Mutations in a nanobody modelled against an archaeal Cgi121-like subunit

The surface covered by the nanobody on its target, the Cgi121-like subunit of an archaeal KEOPS complex, was formed mainly by helices and neighbouring loops. It combined hydrophobic side chains with exposed backbone and charged groups. All structures and outcomes here were computed, so each verdict reflects a prediction rather than an experiment.

Target sequence: MRLLFGRPIPGIVNAIKNLRSKGYLIQALDAAMVVSERHVFYAAEKAIAAFQEGRNVAKDLGIEILRYASGQRQIEKALSLGVSDAAERVALLIVDDLEDDEVRRITGMLIEPDDLGIRFDAERVRRFYDISDAEIEAAGEDRIPDLVLERVALVDAYR

Starting nanobody: EVQLLESGGGEVQPGGSLRLSCAASGFILRYYHMSWYRQAPGKQREWVSIIFLRGLTLYAESVKGRFTISRDNAKNTLYLQMSSLRAEDTAVYYCARLEPGSLNFGSVESAAYWGQGTLVTVKP

In silico complex, binder last:
Amino acid sequence: MRLLFGRPIPGIVNAIKNLRSKGYLIQALDAAMVVSERHVFYAAEKAIAAFQEGRNVAKDLGIEILRYASGQRQIEKALSLGVSDAAERVALLIVDDLEDDEVRRITGMLIEPDDLGIRFDAERVRRFYDISDAEIEAAGEDRIPDLVLERVALVDAYR
Amino acid sequence: EVQLLESGGGEVQPGGSLRLSCAASGFILRYYHMSWYRQAPGKQREWVSIIFLRGLTLYAESVKGRFTISRDNAKNTLYLQMSSLRAEDTAVYYCARLEPGSLNFGSVESAAYWGQGTLVTVKP
């Protein structure tokens, strides 16, 4: 799996739909909500395992990835982690095992790649994942990625 | 015009092996996600394995490590290599074609086209 970041090219929502219709296994997330590479890769691994065990909640693998990444049991709130045409920066997940030149080709159809890496909006993340002041005091603000990963890990614990 | 023809089913002892084939006609197999499903007597049809058109493979937990899905694009044929067979694997096995944009592979509703099935019987 690969994770790439960049500013969306206009019409990205339709471009994603077109690539998916050609069988590319891709998901796009709002980069402001992605706290680490592990956040996205672990969510994808959990979604695939859910399908393999017949316990997936979403019927679509792409939506199941968002569900785990959001730490949510419900699909509706999880969809807000997806990409709209208003997104300022996109995290592009490529689930397919593609060669580097194919990755660059499809990435270039969707985003203007950057090398800024992980740059999340801490306030939006804390609000979305319900990370309390007490948790920040106990763990430290630099531990927000670990607290989010804990939410992702606990999705199946809620049933 | 789209046709899927399964073969290779039969009777086998527990712990034995079989290789199922699905010959596709009327379309080019490599442009689609291809799946195996099975239906045991008196049970609902269930997903077994998928090969995505770009080569990623996934397996139902009950068969993971024992079954291998593969394809030969030159022969336009899908395969399921089954090993360490158990009585619970007794079923009619179906080859199915999914649309490239479909990611709902665990549901029978995802399959647009089905083969006739081939019976696998694992003796008690």

Residues were numbered sequentially along each chain, not by an antibody scheme. The binder's CDR2 lay against target Lys22 to Leu25, Ile48, Gln52 and Asp96, while CDR3 reached target Lys22, Phe51 and Lys59 to Leu61. Each variant was made from and compared with the template, the best design up to that point.

Gly106→Tyr, in CDR3, made the modelled interaction much weaker. Glycine had only grazed target Phe51, and with tyrosine the binder could not be placed reliably. The ring may have been too large for this space.

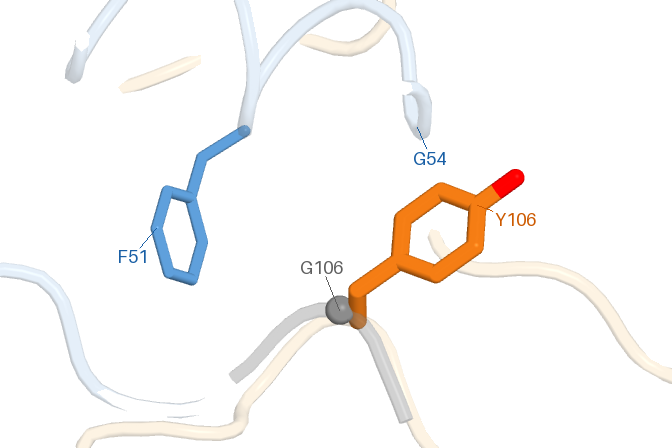
Gly106→Tyr is shown with the old residue in gray, the new side chain in orange, and target Phe51 and Gly54 in blue. Each close-up shows one of several predicted models, with close polar atoms joined by dashes; only those that persist from model to model count as bonds in the text.

Arg54→Asn/Phe105→Glu weakened the modelled interaction sharply. In CDR2, Arg54 had hydrogen-bonded to the backbone of target Lys22 and Gly23 and rested against Tyr24 and Asp96; in CDR3, Phe105 had lain against target Phe51. No dependable pose remained. Either the shorter reach of asparagine or a charge facing an aromatic ring could have been responsible.

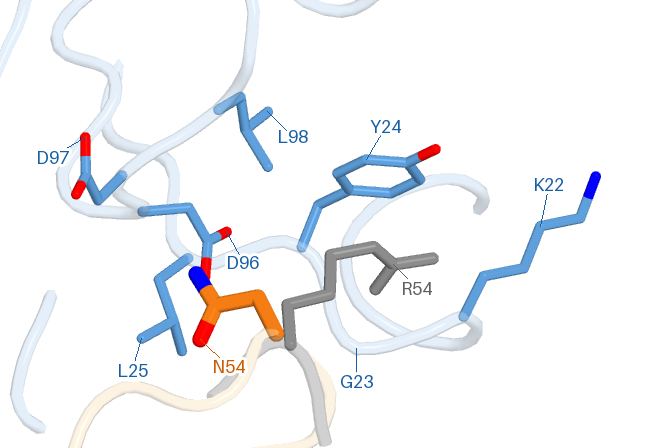
Arg54→Asn is overlaid on the template's pose, near target Lys22, Gly23, Tyr24 and Asp96.

With Gly101→Gln/Gly106→Tyr, the predicted interaction was far weaker. These CDR3 glycines had lightly touched the target, the former at Arg20 and Ser21 and the latter at Phe51, and the variant's placement was uncertain. Tyr106 alone had given the same outcome, so little could be learned about Gln101.

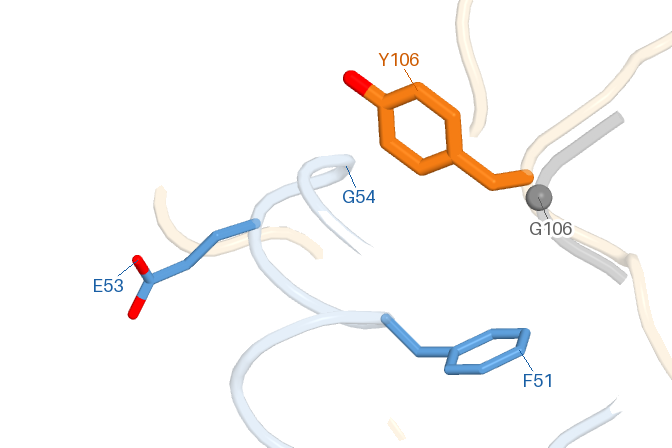
Gly106→Tyr appears beside target Phe51, Glu53 and Gly54.

Leu53→Arg/Phe105→Leu also gave a much weaker modelled interaction. Binder Leu53, in CDR2, had covered target Gly23, and Phe105 had met target Phe51. Without a trustworthy pose, the cost of a long, charged side chain could not be separated from that of losing a ring.

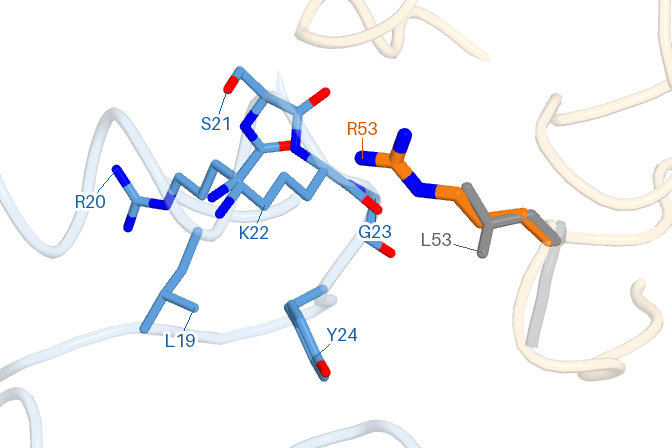
Leu53→Arg is superimposed on the template's pose, alongside target Leu19 to Tyr24.

The CDR2 pair Phe52→Leu/Arg54→Phe greatly weakened the predicted interaction. Binder Phe52 had sat against target Leu25, next to the backbone held by Arg54. The new contacts could not be established, but leucine offers less surface, and a phenylalanine side chain cannot supply arginine's hydrogen bonds.

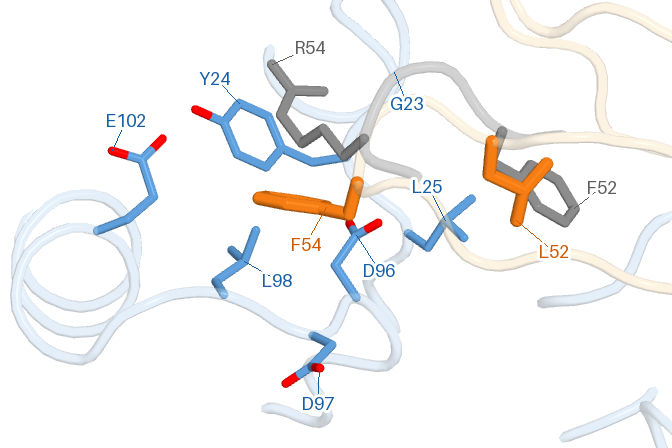
Phe52→Leu/Arg54→Phe is laid onto the template's pose, with target Gly23, Tyr24, Leu25 and Asp96.

Gly106→Thr made the modelled interaction stronger, and this variant became the template. Threonine settled against target Phe51, which glycine had scarcely reached, although binder Leu103 lost its packing against target Leu61. A small branched side chain apparently filled a space that could not accept tyrosine.

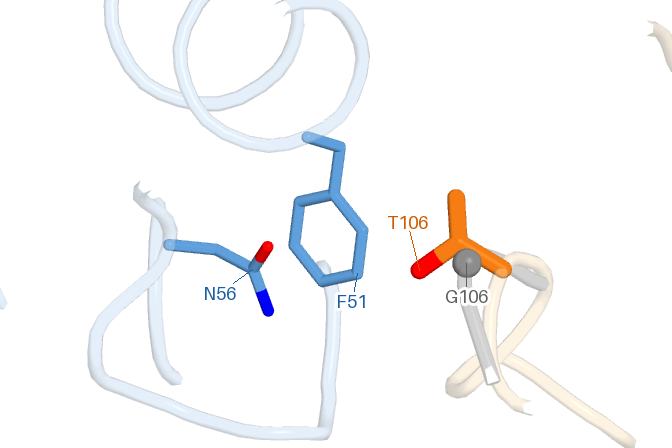
Gly106→Thr is shown beside target Phe51 and Asn56.

Phe105→Met weakened the modelled interaction. The binder's ring had nestled against target Phe51 and Leu61, whereas methionine only brushed these residues, Leu25 and Lys59. This suggested that hydrophobicity was not enough, and that a flat, rigid ring fitted the patch better.

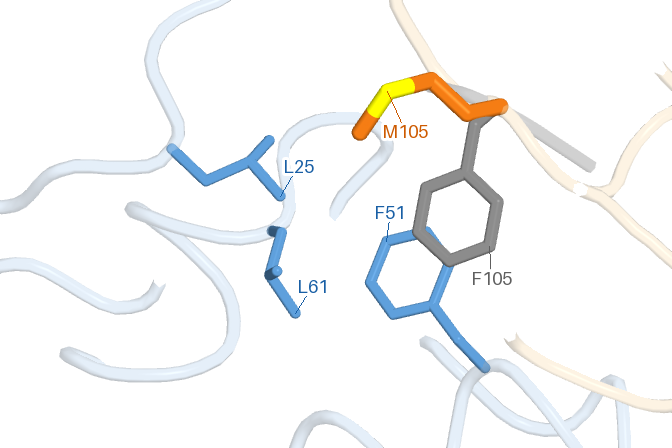
Phe105→Met is seen among target Leu25, Phe51 and Leu61.

After Glu99→Gln/Pro100→Asp in CDR3, the predicted interaction was much weaker. Glu99 had made no consistent contact, Pro100 had only skimmed target Arg20 to Gly23, and the variant had no reliable pose. Such light contacts did not explain the loss; a change in loop shape was one possibility.

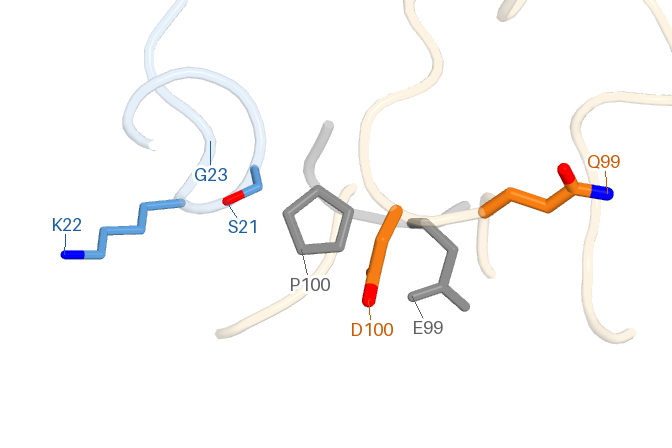
Glu99→Gln/Pro100→Asp is overlaid on the template's pose, near target Ser21, Lys22 and Gly23.

Leu56→Lys/Thr106→Arg weakened the modelled interaction severely. Leu56 in CDR2 had lightly touched target Leu25 and Val95, and Thr106 had leaned on target Phe51. The binder adopted a different pose in which neither new residue held a steady contact. Long, positive side chains probably suited one or both hydrophobic sites poorly.

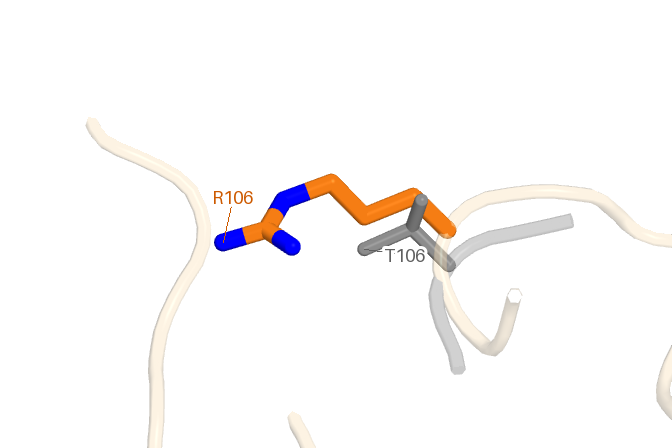
Thr106→Arg is shown with the template laid onto the new pose and no target residue close enough to draw.

Tyr31→Asp/Leu56→Ile strengthened the modelled interaction, and both mutations joined Thr106 in the template. Position 31, in CDR1, had no persistent target contact before or after. Ile56 fitted against target Val95 and Asp96, replacing leucine's glancing contacts. That packing was the more visible explanation, although neither mutation was tested alone.

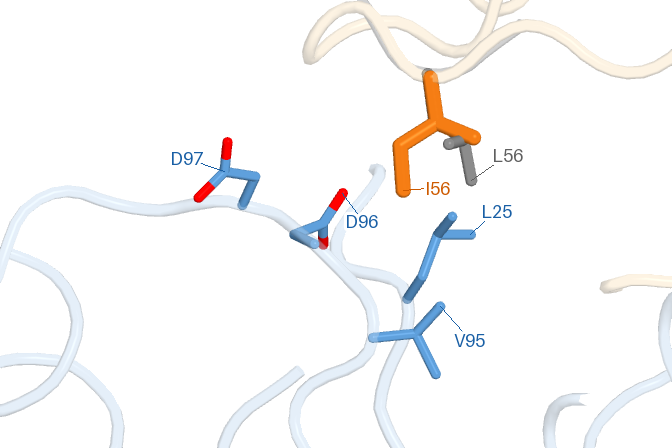
Leu56→Ile appears with target Leu25, Val95, Asp96 and Asp97.

Arg54→Met/Tyr59→Arg, both in CDR2, left the predicted interaction far weaker. In this template, Arg54 had hydrogen-bonded to target Tyr24 and the backbone of Lys22 and Gly23, and formed a salt bridge with Glu102. Methionine lay against target Tyr24, Asp96 and Leu98 but made none of those polar contacts. Binder Arg59 kept the backbone hydrogen bond to target Gln52 and added another to that residue. The contacts thus pointed to position 54, though losing Tyr59 may also have mattered.

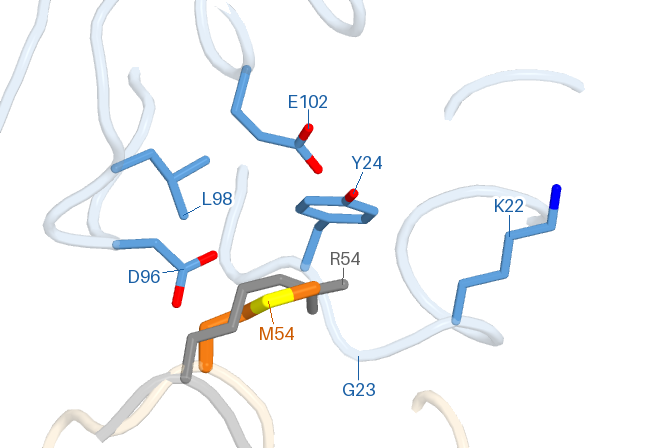
Arg54→Met is shown among target Lys22, Gly23, Tyr24, Asp96, Leu98 and Glu102.

With Tyr59→Phe/Thr106→Gly, the modelled interaction became much weaker. Phe59 retained the backbone hydrogen bond to target Gln52, while Gly106 gave up close contact with target Phe51. Undoing the earlier gain probably contributed, but the contacts did not reveal whether the missing tyrosine hydroxyl added to the loss.

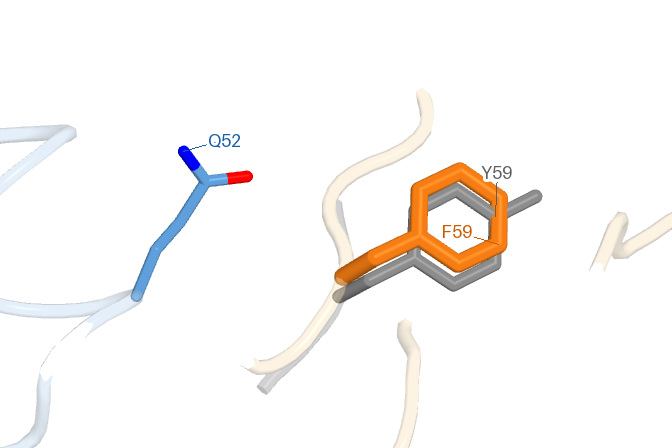
Tyr59→Phe is shown next to target Gln52.

Leu53→Gln/Thr106→Gly produced a weaker predicted interaction. Leu53 had only grazed target Lys22 and Gly23 in this template, whereas glutamine hydrogen-bonded to the Lys22 backbone and rested on Gly23. Gly106 again hardly reached target Phe51, which plausibly outweighed any benefit from the new bond.

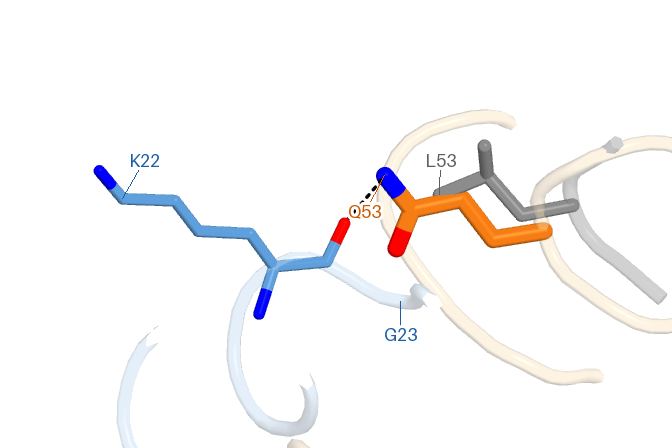
Leu53→Gln appears beside target Lys22 and Gly23.

Arg54→Gln on its own weakened the modelled interaction greatly. Arginine's hydrogen bonds to target Lys22, Gly23 and Tyr24 and its salt bridge with Glu102 gave way to an uncertain pose. Glutamine can donate hydrogen bonds but is shorter and neutral, so reach, charge or both appeared to matter.

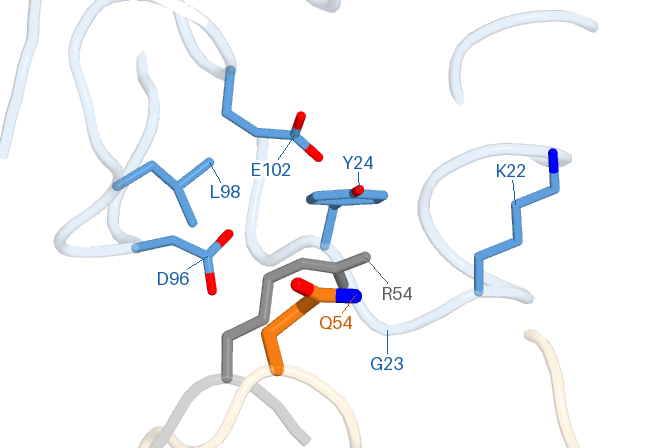
Arg54→Gln is seen with target Lys22, Gly23, Tyr24, Asp96 and Glu102.

Leu53→Gln/Ala111→Val gave a stronger modelled interaction, and both mutations were kept. With Thr106 present, Gln53 again replaced leucine's light touch with a hydrogen bond to the target Lys22 backbone and packing against Gly23, although binder Arg54 lost its bond to that glycine. Position 111, in CDR3, had no steady target contact as either residue. Glutamine's amide seemed well suited to the exposed backbone, but an indirect contribution from valine could not be excluded.

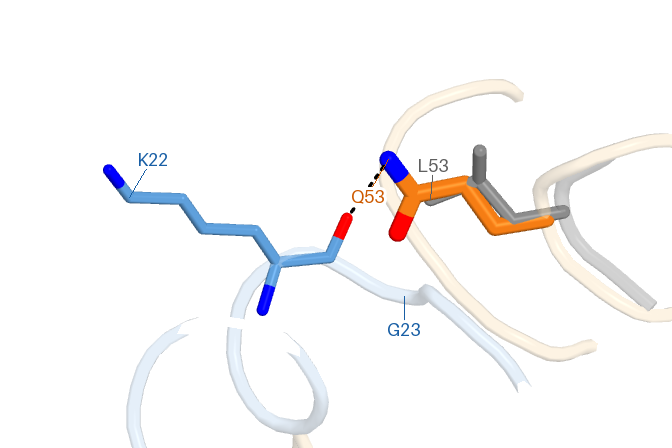
Leu53→Gln is shown next to target Lys22 and Gly23.

The best design overall therefore carried Tyr31→Asp/Leu53→Gln/Leu56→Ile/Gly106→Thr/Ala111→Val. Its interface was predicted with confidence, and its modelled interaction was much stronger than that of the starting nanobody.

Final nanobody: EVQLLESGGGEVQPGGSLRLSCAASGFILRDYHMSWYRQAPGKQREWVSIIFQRGITLYAESVKGRFTISRDNAKNTLYLQMSSLRAEDTAVYYCARLEPGSLNFTSVESVAYWGQGTLVTVKP

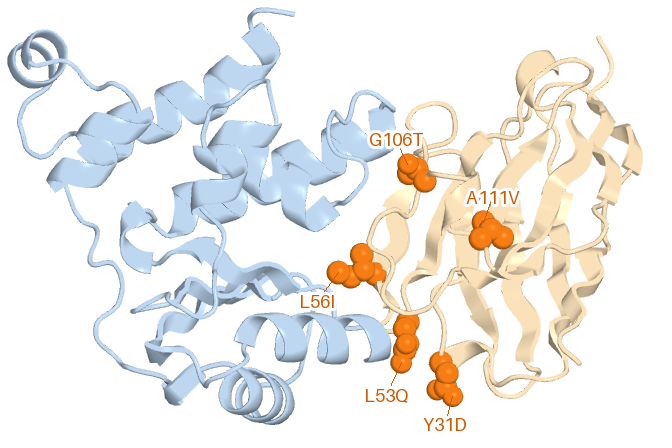
The final complex is shown with the target in pale blue, the binder in pale orange and the side chains that differ from the start as orange spheres.

The predictions favored a binder that met the target's Lys22 to Tyr24 segment with hydrogen-bonding side chains and its Phe51 and Leu61 patch with closely fitting ones. In CDR2, this meant arginine at 54, since every variant that replaced it fared far worse. Glutamine at 53 and isoleucine at 56, the latter against target Val95, were also favored, though only in paired mutations. In CDR3, single mutations supported an aromatic ring at 105 and the small, branched threonine at 106. Binder Trp47, Leu58, Tyr59 and Glu61 around target Gln52, Phe52 on target Leu25, and Leu103 on target Leu61 also carried the interface, but none was tested alone. The predictions argued against neutral replacements at binder position 54, methionine at 105, and glycine or bulky residues at 106. Less certainly, they disfavored lysine at 56 and changes to Tyr59 or the Glu99 and Pro100 pair.